Target, an MPN domain-containing protein from Kouleothrix (possibly just one domain of it): MILLENTRLYATHPEVIARALQRWFLRIDPLERDQEHGFVLILDVRNRVKVVDVISIGILNASILHPREVYRRAITLGAASIVIAHNHPSNDCTPSDEDCQITNLLVEAGRVVGIELLDHIIFSRKEFYSFREQHHI

Starting design, a 91-residue minibinder: SNEERIEKIEAQERKALAVVDRLYERAKKLSDPKKRKRLVAVAKIKKELTKAAWKDFLNGSEDDYERLKALAKRAKAIGVLTNAEFEALIQ

The two are predicted to dock like this:
Amino acid sequence: MILLENTRLYATHPEVIARALQRWFLRIDPLERDQEHGFVLILDVRNRVKVVDVISIGILNASILHPREVYRRAITLGAASIVIAHNHPSNDCTPSDEDCQITNLLVEAGRVVGIELLDHIIFSRKEFYSFREQHHI
Amino acid sequence: SNEERIEKIEAQERKALAVVDRLYERAKKLSDPKKRKRLVAVAKIKKELTKAAWKDFLNGSEDDYERLKALAKRAKAIGVLTNAEFEALIQ
């Protein structure tokens, strides 16, 4: 589901991306906020976010964030590069082991596909975690 | 239109292949014939891997996946593809 188009968000500013997603999250049904949402951000060659695409709601696992599904979206939507994001309903943005494993798989797949994963952003109501800022990618 | 969409995808694939194309052009300039032959072969295999990954990820057919898997296994066996890259494509 395409959430945003023609944004003024840039991948070089993960806090700005996180704040944008947090603001959108406040507009949705409160009952849905207790569910994890997965996002693929489609970037142009200048790292501008062209599209924010919601790829899952409620069930977020390795099958949905698998490189085949993420990069299919990236190819279809014309990405030069991508950022992925998801929320933690628990207000704890610490990556799980699965979050780290999926991130590493996407980095490696991106090298073969030729579409780079620039960041993975985890957000809650007030906080965020950027894999790139934390030197994990 | 469908034709415009296909053209955009093909143009983007060419951009994604730019790294492999640079490797191929560097390989053709090597004066050592053994080194040139090996690096040309590596570049060709990497190009086919990227194309096969695009086709499988875009179409998702069983035939496309089996072709990618077979190529990836061969590429890993000869050291062109790392274990991490292989796992990311297949599992």

The site is mainly two helical stretches of the target. One presents Pro67, Arg68, Tyr71 and Ile75, with Gly78 just beyond it. The other presents Leu105, Glu108, Ala109, Val112 and Val113, followed by loop residues Gly114 and Ile115. The binder's helix 2 spans both stretches, helix 4 lies against the second, and helix 1 reaches the glycines.

All structures here are computed, and every call of stronger or weaker binding is a prediction from the modelled interface, not a measurement. Substitutions are always in the binder, and each mutant is compared with the baseline, the best design up to that point.

## Mutant 1: helices 2 and 4

The first mutant is Leu49Tyr + Thr50Phe + Trp54Leu + Ala84Ser. Thr50 and Trp54 hydrogen-bond to the target backbone at Val112 and Val113 respectively, and Trp54 also lies against Ile75, Val113 and Ile115. Leu49 grazes the target's Val112, and Ala84 meets its Glu108.

Predicted binding is much weaker, with no reliable placement. Neither Phe nor Leu has a side-chain hydrogen-bond donor, a plausible cause, though the four changes cannot be separated.

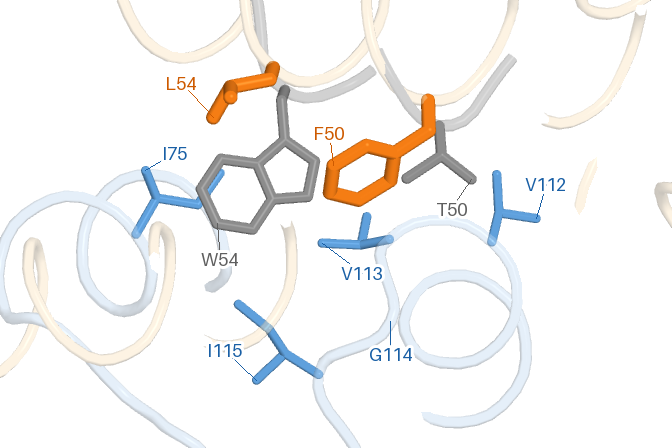
Trp54Leu and Thr50Phe, overlaid on the baseline pose near target Ile75 and Val112 to Ile115, with old side chains gray, new ones orange and target residues blue. In every panel, a dashed line is a polar contact in that particular model; a bond that most other predictions lack is treated as absent in the text.

## Mutant 2: helices 1, 2 and 4

In Arg5Phe + Ile9Gln + Phe57Tyr + Leu89Ile, the best-connected original is Phe57, nestled against the target's Pro67, Arg68, Tyr71 and Val113. Leu89 rests on target Val112, while Arg5 and Ile9 skim Thr76 and Ile75.

The result is weaker predicted binding and an uncertain pose. Tyrosine's hydroxyl may fit poorly in the largely nonpolar pocket, but the other substitutions could also be responsible.

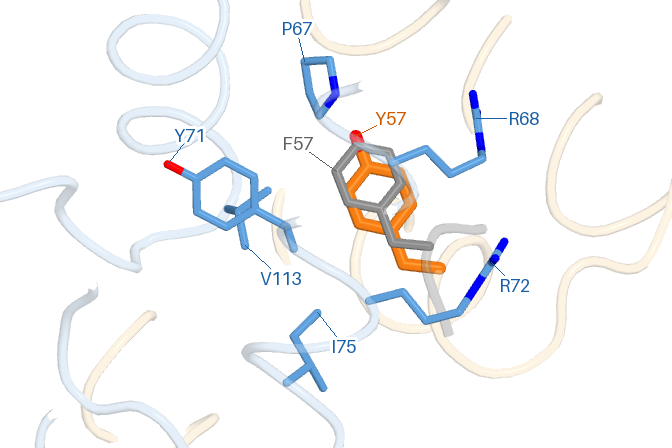
Phe57Tyr among target Pro67, Arg68, Tyr71 and Val113.

## Mutant 3: the C-terminal end

Next is Glu85Ile + Gln91Phe. Glu85 leans on the target's Val112 and sits near the like charge of Glu108. Gln91 only brushes target His66 and Leu105.

Binding is predicted to be far weaker, and the model finds no convincing complex. Removing a charge repulsion sounds helpful, but any benefit is lost in this pair.

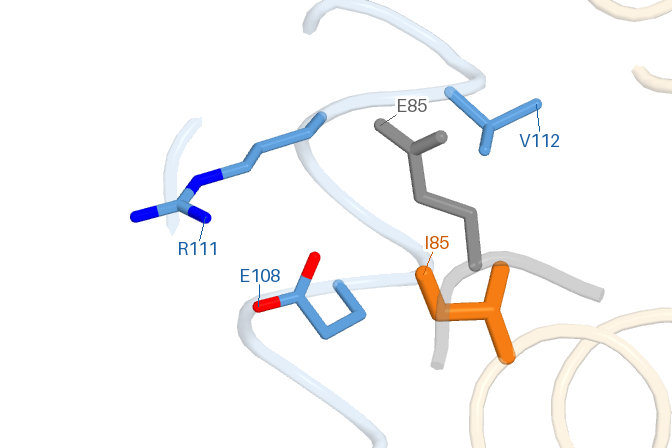
Glu85Ile beside target Glu108, Arg111 and Val112.

## Mutant 4: position 88

Ala88Ile enlarges a helix 4 methyl group that sits against the target's Leu105, Glu108 and Ala109.

This one substitution makes predicted binding much weaker and leaves the docking unresolved. The helices probably approach too closely here to admit a branched side chain.

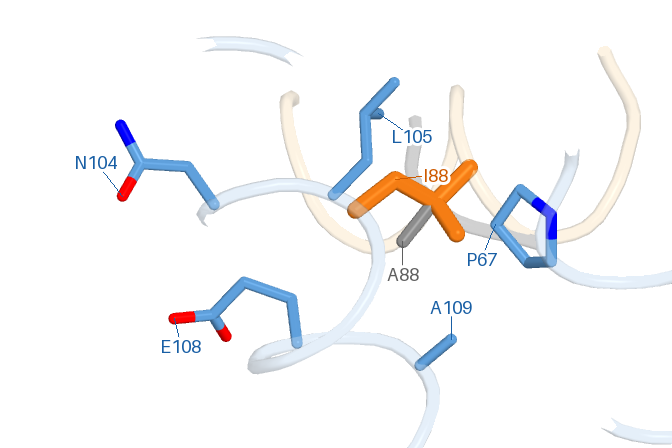
Ala88Ile facing target Leu105, Glu108 and Ala109.

## Mutant 5: position 60

Gly60Phe changes the loop after helix 2, where the glycine makes only glancing contact with the target's Arg68.

Predicted binding drops sharply, and no trustworthy pose emerges. Glycine allows backbone angles that other residues resist, so the ring may distort the turn, or it may simply crowd Arg68.

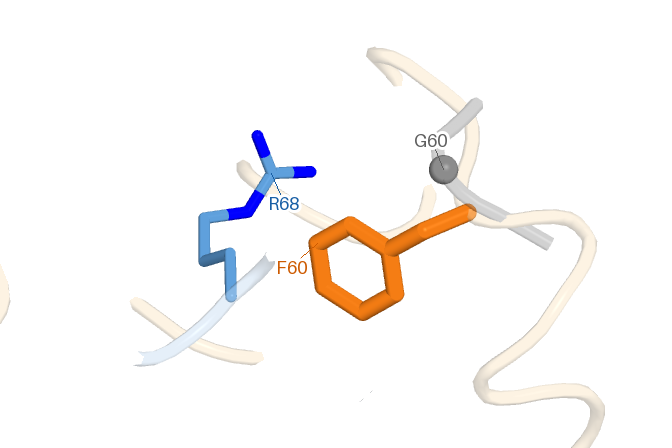
Gly60Phe, overlaid on the baseline pose next to target Arg68.

## Mutant 6: positions 5 and 57

Arg5Lys + Phe57Trp combines a conservative swap at the fringe, by the target's Thr76, with a larger ring in the pocket formed by Pro67, Arg68, Tyr71 and Val113.

The pair gives much weaker predicted binding, without a dependable pose. Both larger aromatics tried at 57 accompany losses, which suggests a tight pocket, although neither is tested alone.

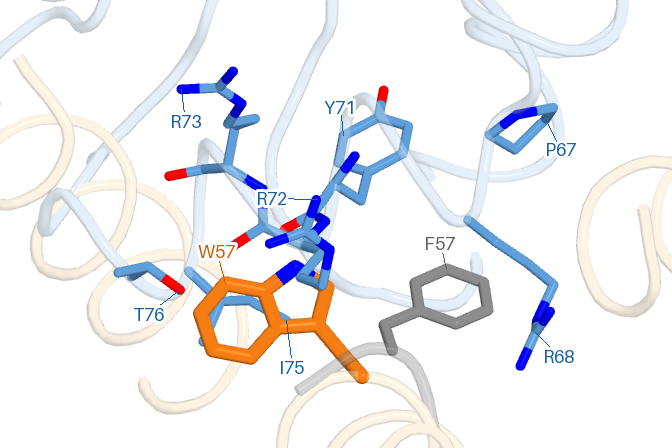
Phe57Trp, overlaid on the baseline pose near target Pro67, Arg68, Tyr71 and Ile75.

## Mutant 7: positions 50 and 58

In Thr50Ser + Leu58Tyr, the threonine hydrogen-bonds to the target's Val112 backbone and touches Val113, while the leucine covers target Ile75.

Predicted binding comes out far weaker, with the binder's position in doubt. Serine keeps the hydroxyl but loses a methyl, and tyrosine is bulkier and more polar than leucine. Either could spoil the fit.

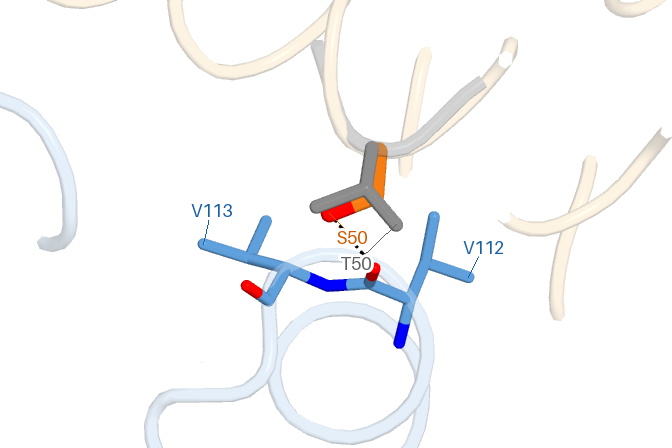
Thr50Ser beside target Val112 and Val113.

## Mutant 8: positions 49 and 58

Leu49Phe + Leu58Glu replaces two helix 2 leucines, the first at the edge of the target's Val112 and the second on its Ile75.

The model predicts much weaker binding and cannot settle on a pose. Placing a carboxylate against isoleucine is likely costly, even with the target's Arg72 nearby, and Phe49 may contribute too.

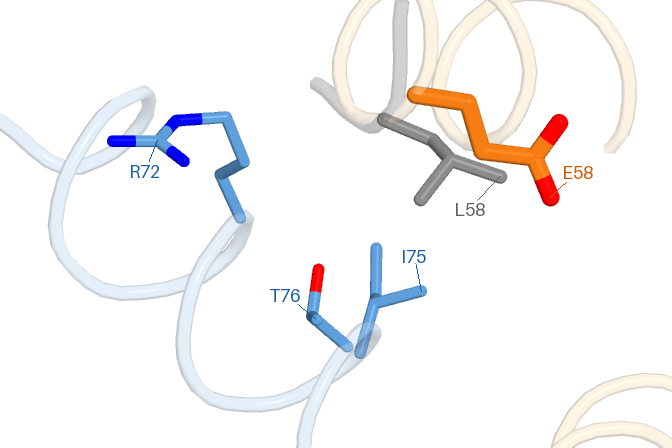
Leu58Glu, overlaid on the baseline pose near target Arg72, Ile75 and Thr76.

## Mutant 9: position 12

Gln12Asn shortens a helix 1 amide that lies against the target's Gly78.

Predicted binding is stronger, and this becomes the baseline. Asn12 keeps the same neighbor, so the contacts do not explain the gain. Perhaps the shorter amide sits more comfortably against the exposed glycine backbone.

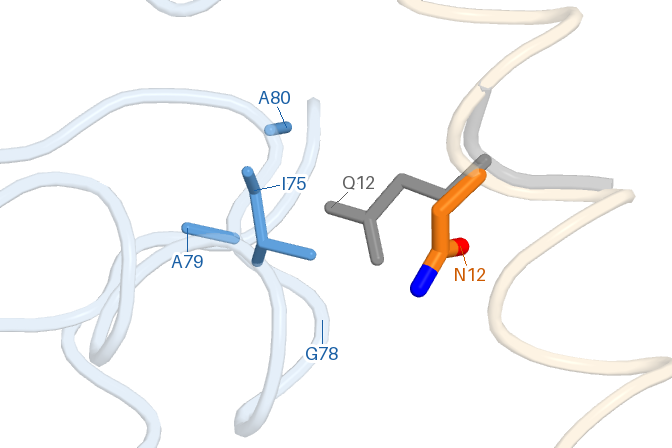
Gln12Asn beside target Gly78, Ala79 and Ala80.

## Mutant 10: helix 1 and position 54

Now comes Glu10Arg + Asn12Gln + Leu23Gln + Trp54Phe. Glu10 and Leu23 have no lasting target contacts. Asn12 meets the target's Gly78, and Trp54 bridges Ile75, Val113 and Ile115 while hydrogen-bonding to the Val113 backbone.

Far weaker binding is predicted, with no credible pose. The mutant undoes the previous gain and removes the indole NH, so aromatic character alone may be insufficient at 54. The noncontact changes could also affect the fold.

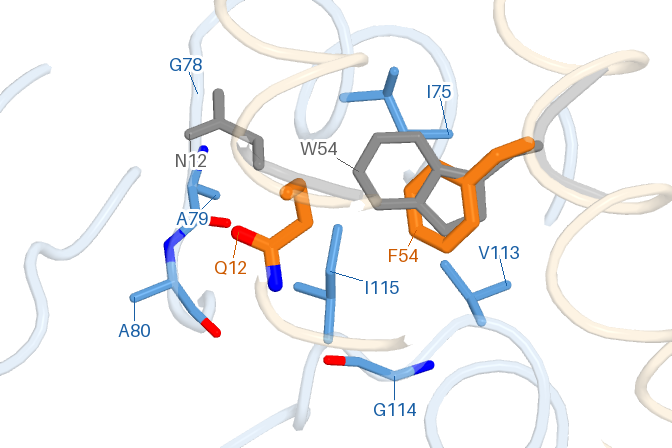
Asn12Gln and Trp54Phe, overlaid on the baseline pose near target Ile75, Gly78, Val113 and Ile115.

## Mutant 11: around the rim

This one is Asn12Ala + Leu58Ile + Leu81Phe + Glu85Asp. Asn12 sits on the target's Gly78, and Leu58 now only skims Arg72, Ile75 and Thr76. Leu81 grazes target Val112, which Glu85 contacts while lying near Glu108.

Predicted binding is much weaker, and the placement is unreliable. Aspartate retains the negative charge with less carbon to cover Val112, but no single cause can be identified.

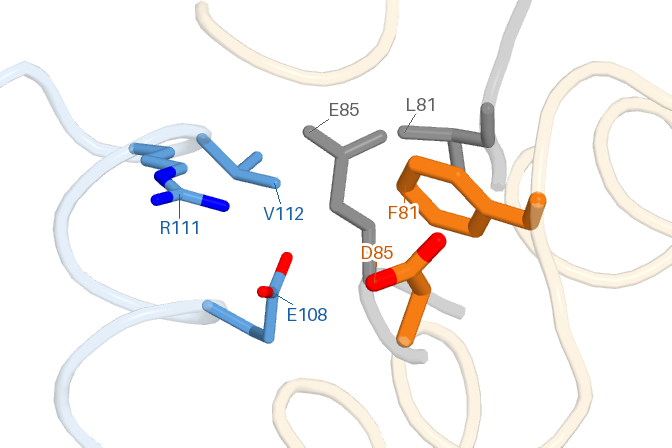
Glu85Asp and Leu81Phe near target Glu108, Arg111 and Val112.

## Mutant 12: position 9

Ile9Ser alters a helix 1 residue in light contact with the target's Ile75.

The change leaves predicted binding far weaker. Yet Ser9 hydrogen-bonds to the Ile75 backbone, and binder Arg5 gains a salt bridge to target Glu5 and contact with Leu77. Binder Ala16, meanwhile, leaves the target's Gly114. Helix 1 may have shifted, with the new polar contacts failing to repay the lost packing.

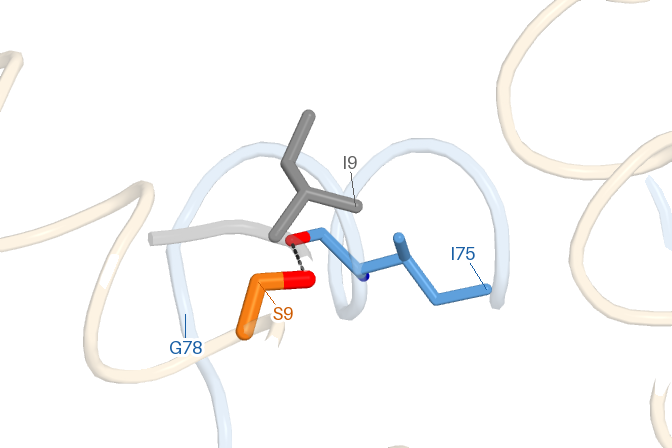
Ile9Ser beside target Ile75 and Gly78.

## Mutant 13: position 89

Leu89Met puts a longer, more flexible side chain where leucine rests on the target's Val112.

Again predicted binding is much weaker. Met89 reaches target Ala109 as well as Val112, so the contacts offer no explanation. Leucine's particular shape may matter, which would also fit the loss in the mutant containing Leu89Ile.

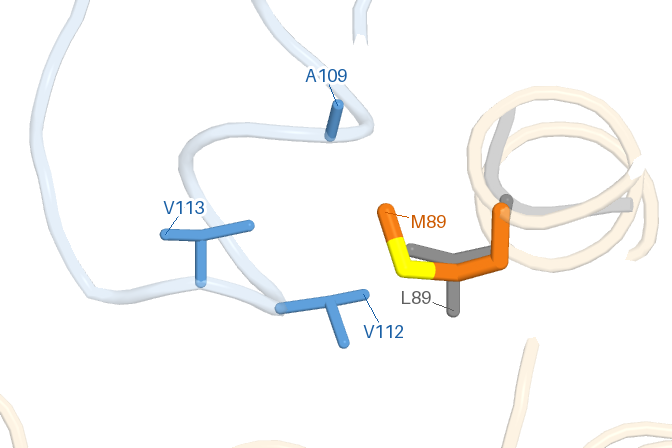
Leu89Met against target Ala109, Val112 and Val113.

## Mutant 14: positions 47 and 56

Lys47Arg + Asp56Tyr changes two helix 2 residues. Lys47 makes no consistent target contact, and Asp56 forms a salt bridge with the target's Arg68.

The prediction is stronger binding, so both substitutions join Asn12 in the baseline. Tyr56 lies against Arg68, while binder Tyr65 loses its contact there and Arg47 stays clear of the target. An aromatic face can pair well with arginine, possibly better than an exposed salt bridge, but Tyr56 is not tested alone.

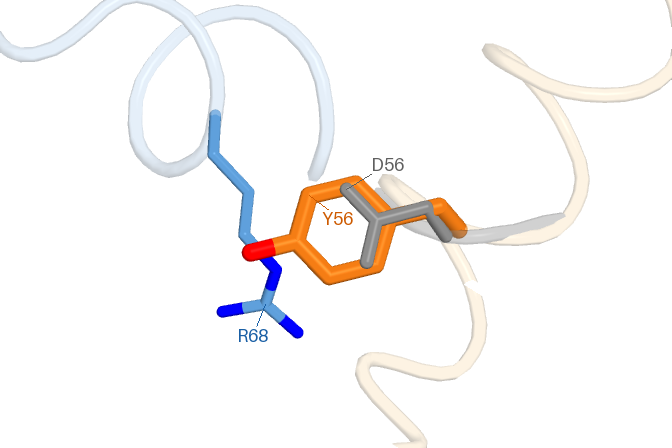
Asp56Tyr next to target Arg68.

## Mutant 15: helices 1 and 2

Consider Asn12Gln + Lys15Arg + Tyr56Lys + Phe57Ala. In this baseline, Asn12 hydrogen-bonds to the target's Gly78 backbone and Lys15 touches its Val45. Tyr56 covers target Arg68, and Phe57 fills the adjoining pocket.

Predicted binding falls steeply, with no well-defined complex. Alanine would leave the pocket empty and lysine would put a positive charge beside Arg68. Both are plausible causes, as is the loss of Asn12.

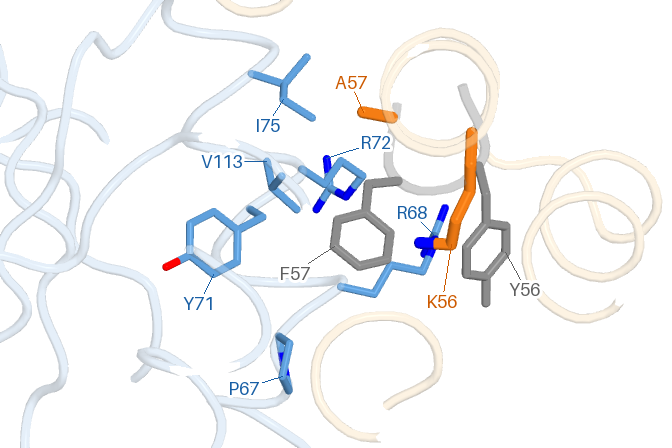
Phe57Ala and Tyr56Lys, overlaid on the baseline pose near target Pro67, Arg68, Tyr71 and Val113.

## Mutant 16: position 85

Glu85Ile returns on its own, replacing the acid that touches the target's Val112 close to Glu108.

Predicted binding is weaker. Ile85 meets target Leu105 and Glu108 instead of Val112, and the interface rearranges. Binder Phe57 trades Val113 for Arg72, Ala88 reaches Pro67, and the Gln91 backbone hydrogen-bonds to Arg68. Binder Tyr56 and Ile9 lose Arg68 and Ile75 respectively. Glutamate may help hold the pose despite its charge.

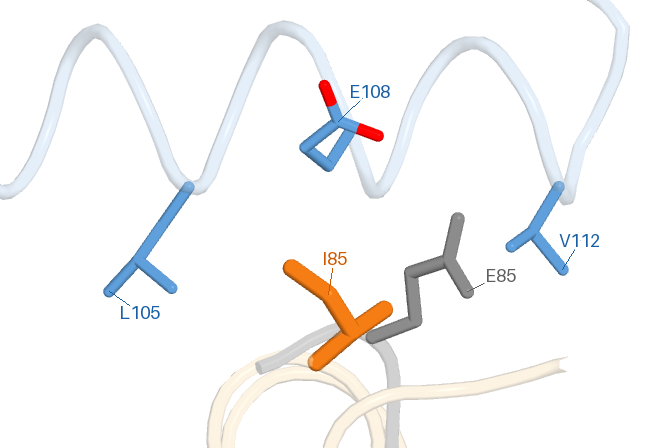
Glu85Ile near target Leu105, Glu108 and Val112, with the old binder overlaid on the new pose.

## Mutant 17: in and beside helix 4

Thr82Ser + Ala84Val + Glu85Asn + Ala88Ser changes residues clustered around the target's Glu108. Thr82 brushes it and Ala84 rests on it. Glu85 also touches target Val112, and Ala88 also touches Leu105 and Ala109.

Much weaker predicted binding follows, and the pose is uncertain. Valine, asparagine and serine all favor helices less than the residues they replace, so helix 4 itself may suffer.

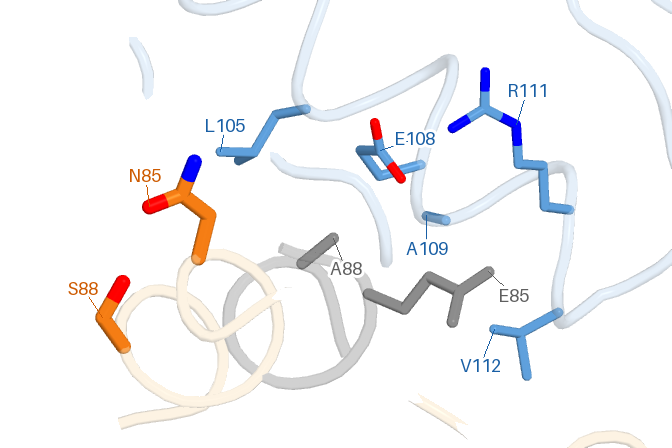
Glu85Asn and Ala88Ser, overlaid on the baseline pose near target Leu105, Glu108, Ala109 and Val112.

## Mutant 18: positions 16, 53, 67 and 80

In Ala16Val + Ala53Val + Arg67Lys + Val80Ala, Ala16 sits against the target's Gly114 and Ala53 just reaches its Val113. Binder Arg67 and Val80 have no regular target contacts.

Predicted binding strengthens, and all four are kept. Val16 stays on Gly114, Val53 engages both Val112 and Val113, and Lys67 and Ala80 remain out of contact. Binder Leu89 gains target Ala109, while Ile9 loses Ile75. Filling spare room beside a hydrophobic patch is a reasonable explanation, though no substitution can take sole credit.

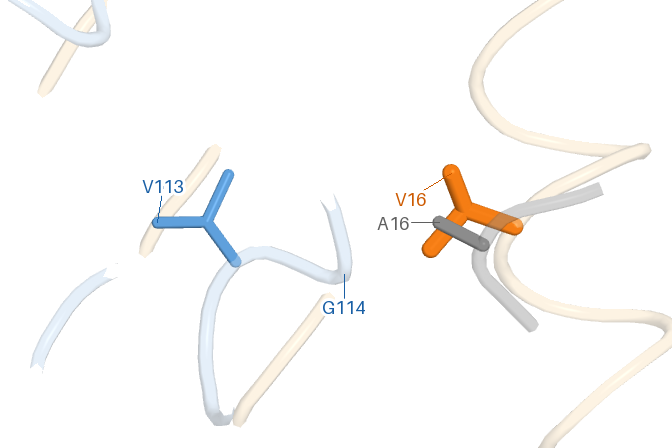
Ala16Val beside target Val113 and Gly114.

## What this target wants

The best design is mutant 18, carrying Gln12Asn + Ala16Val + Lys47Arg + Ala53Val + Asp56Tyr + Arg67Lys + Val80Ala. Its predicted binding is far stronger than the starting design's, and its interface is confidently modelled.

Final sequence: SNEERIEKIEANERKVLAVVDRLYERAKKLSDPKKRKRLVAVAKIKRELTKAVWKYFLNGSEDDYEKLKALAKRAKAIGALTNAEFEALIQ

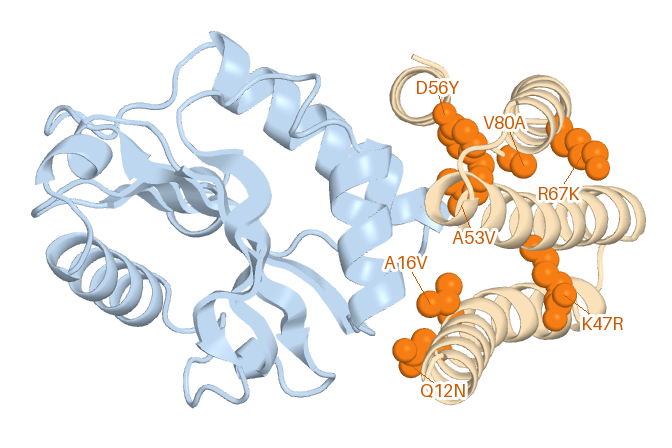
The final complex, with the target pale blue, the binder pale orange and side chains that differ from the start as orange spheres.

The predictions favor a closely fitted, mostly hydrophobic helix 2. Binder Thr50 and Trp54 combine nonpolar surface with hydrogen bonds to the target backbone at Val112 and Val113, and Leu49 and Val53 add cover there. Phe57 occupies the pocket at target Pro67, Arg68, Tyr71 and Val113, Leu58 covers Ile75, and aromatic Tyr56 lies on Arg68. Most of this evidence comes from combined substitutions.

On helix 4, the predictions favor a small side chain at 88, leucine at 89 against the target's Ala109 and Val112, and glutamate at 85 despite the nearby Glu108. On helix 1, they favor Ile9, finally resting on target Thr76, and asparagine over glutamine at 12, although Asn12 is not among the final model's main contacts. Val16 fits against target Gly114.

The changes to avoid, going by these models, are bulk at Gly60 or Ala88, resizing Phe57, and removing the hydrogen-bond donors at 50 and 54. An added contact or a removed repulsion is not enough by itself, since Ser9, Met89 and Ile85 each offer one and each weakens predicted binding.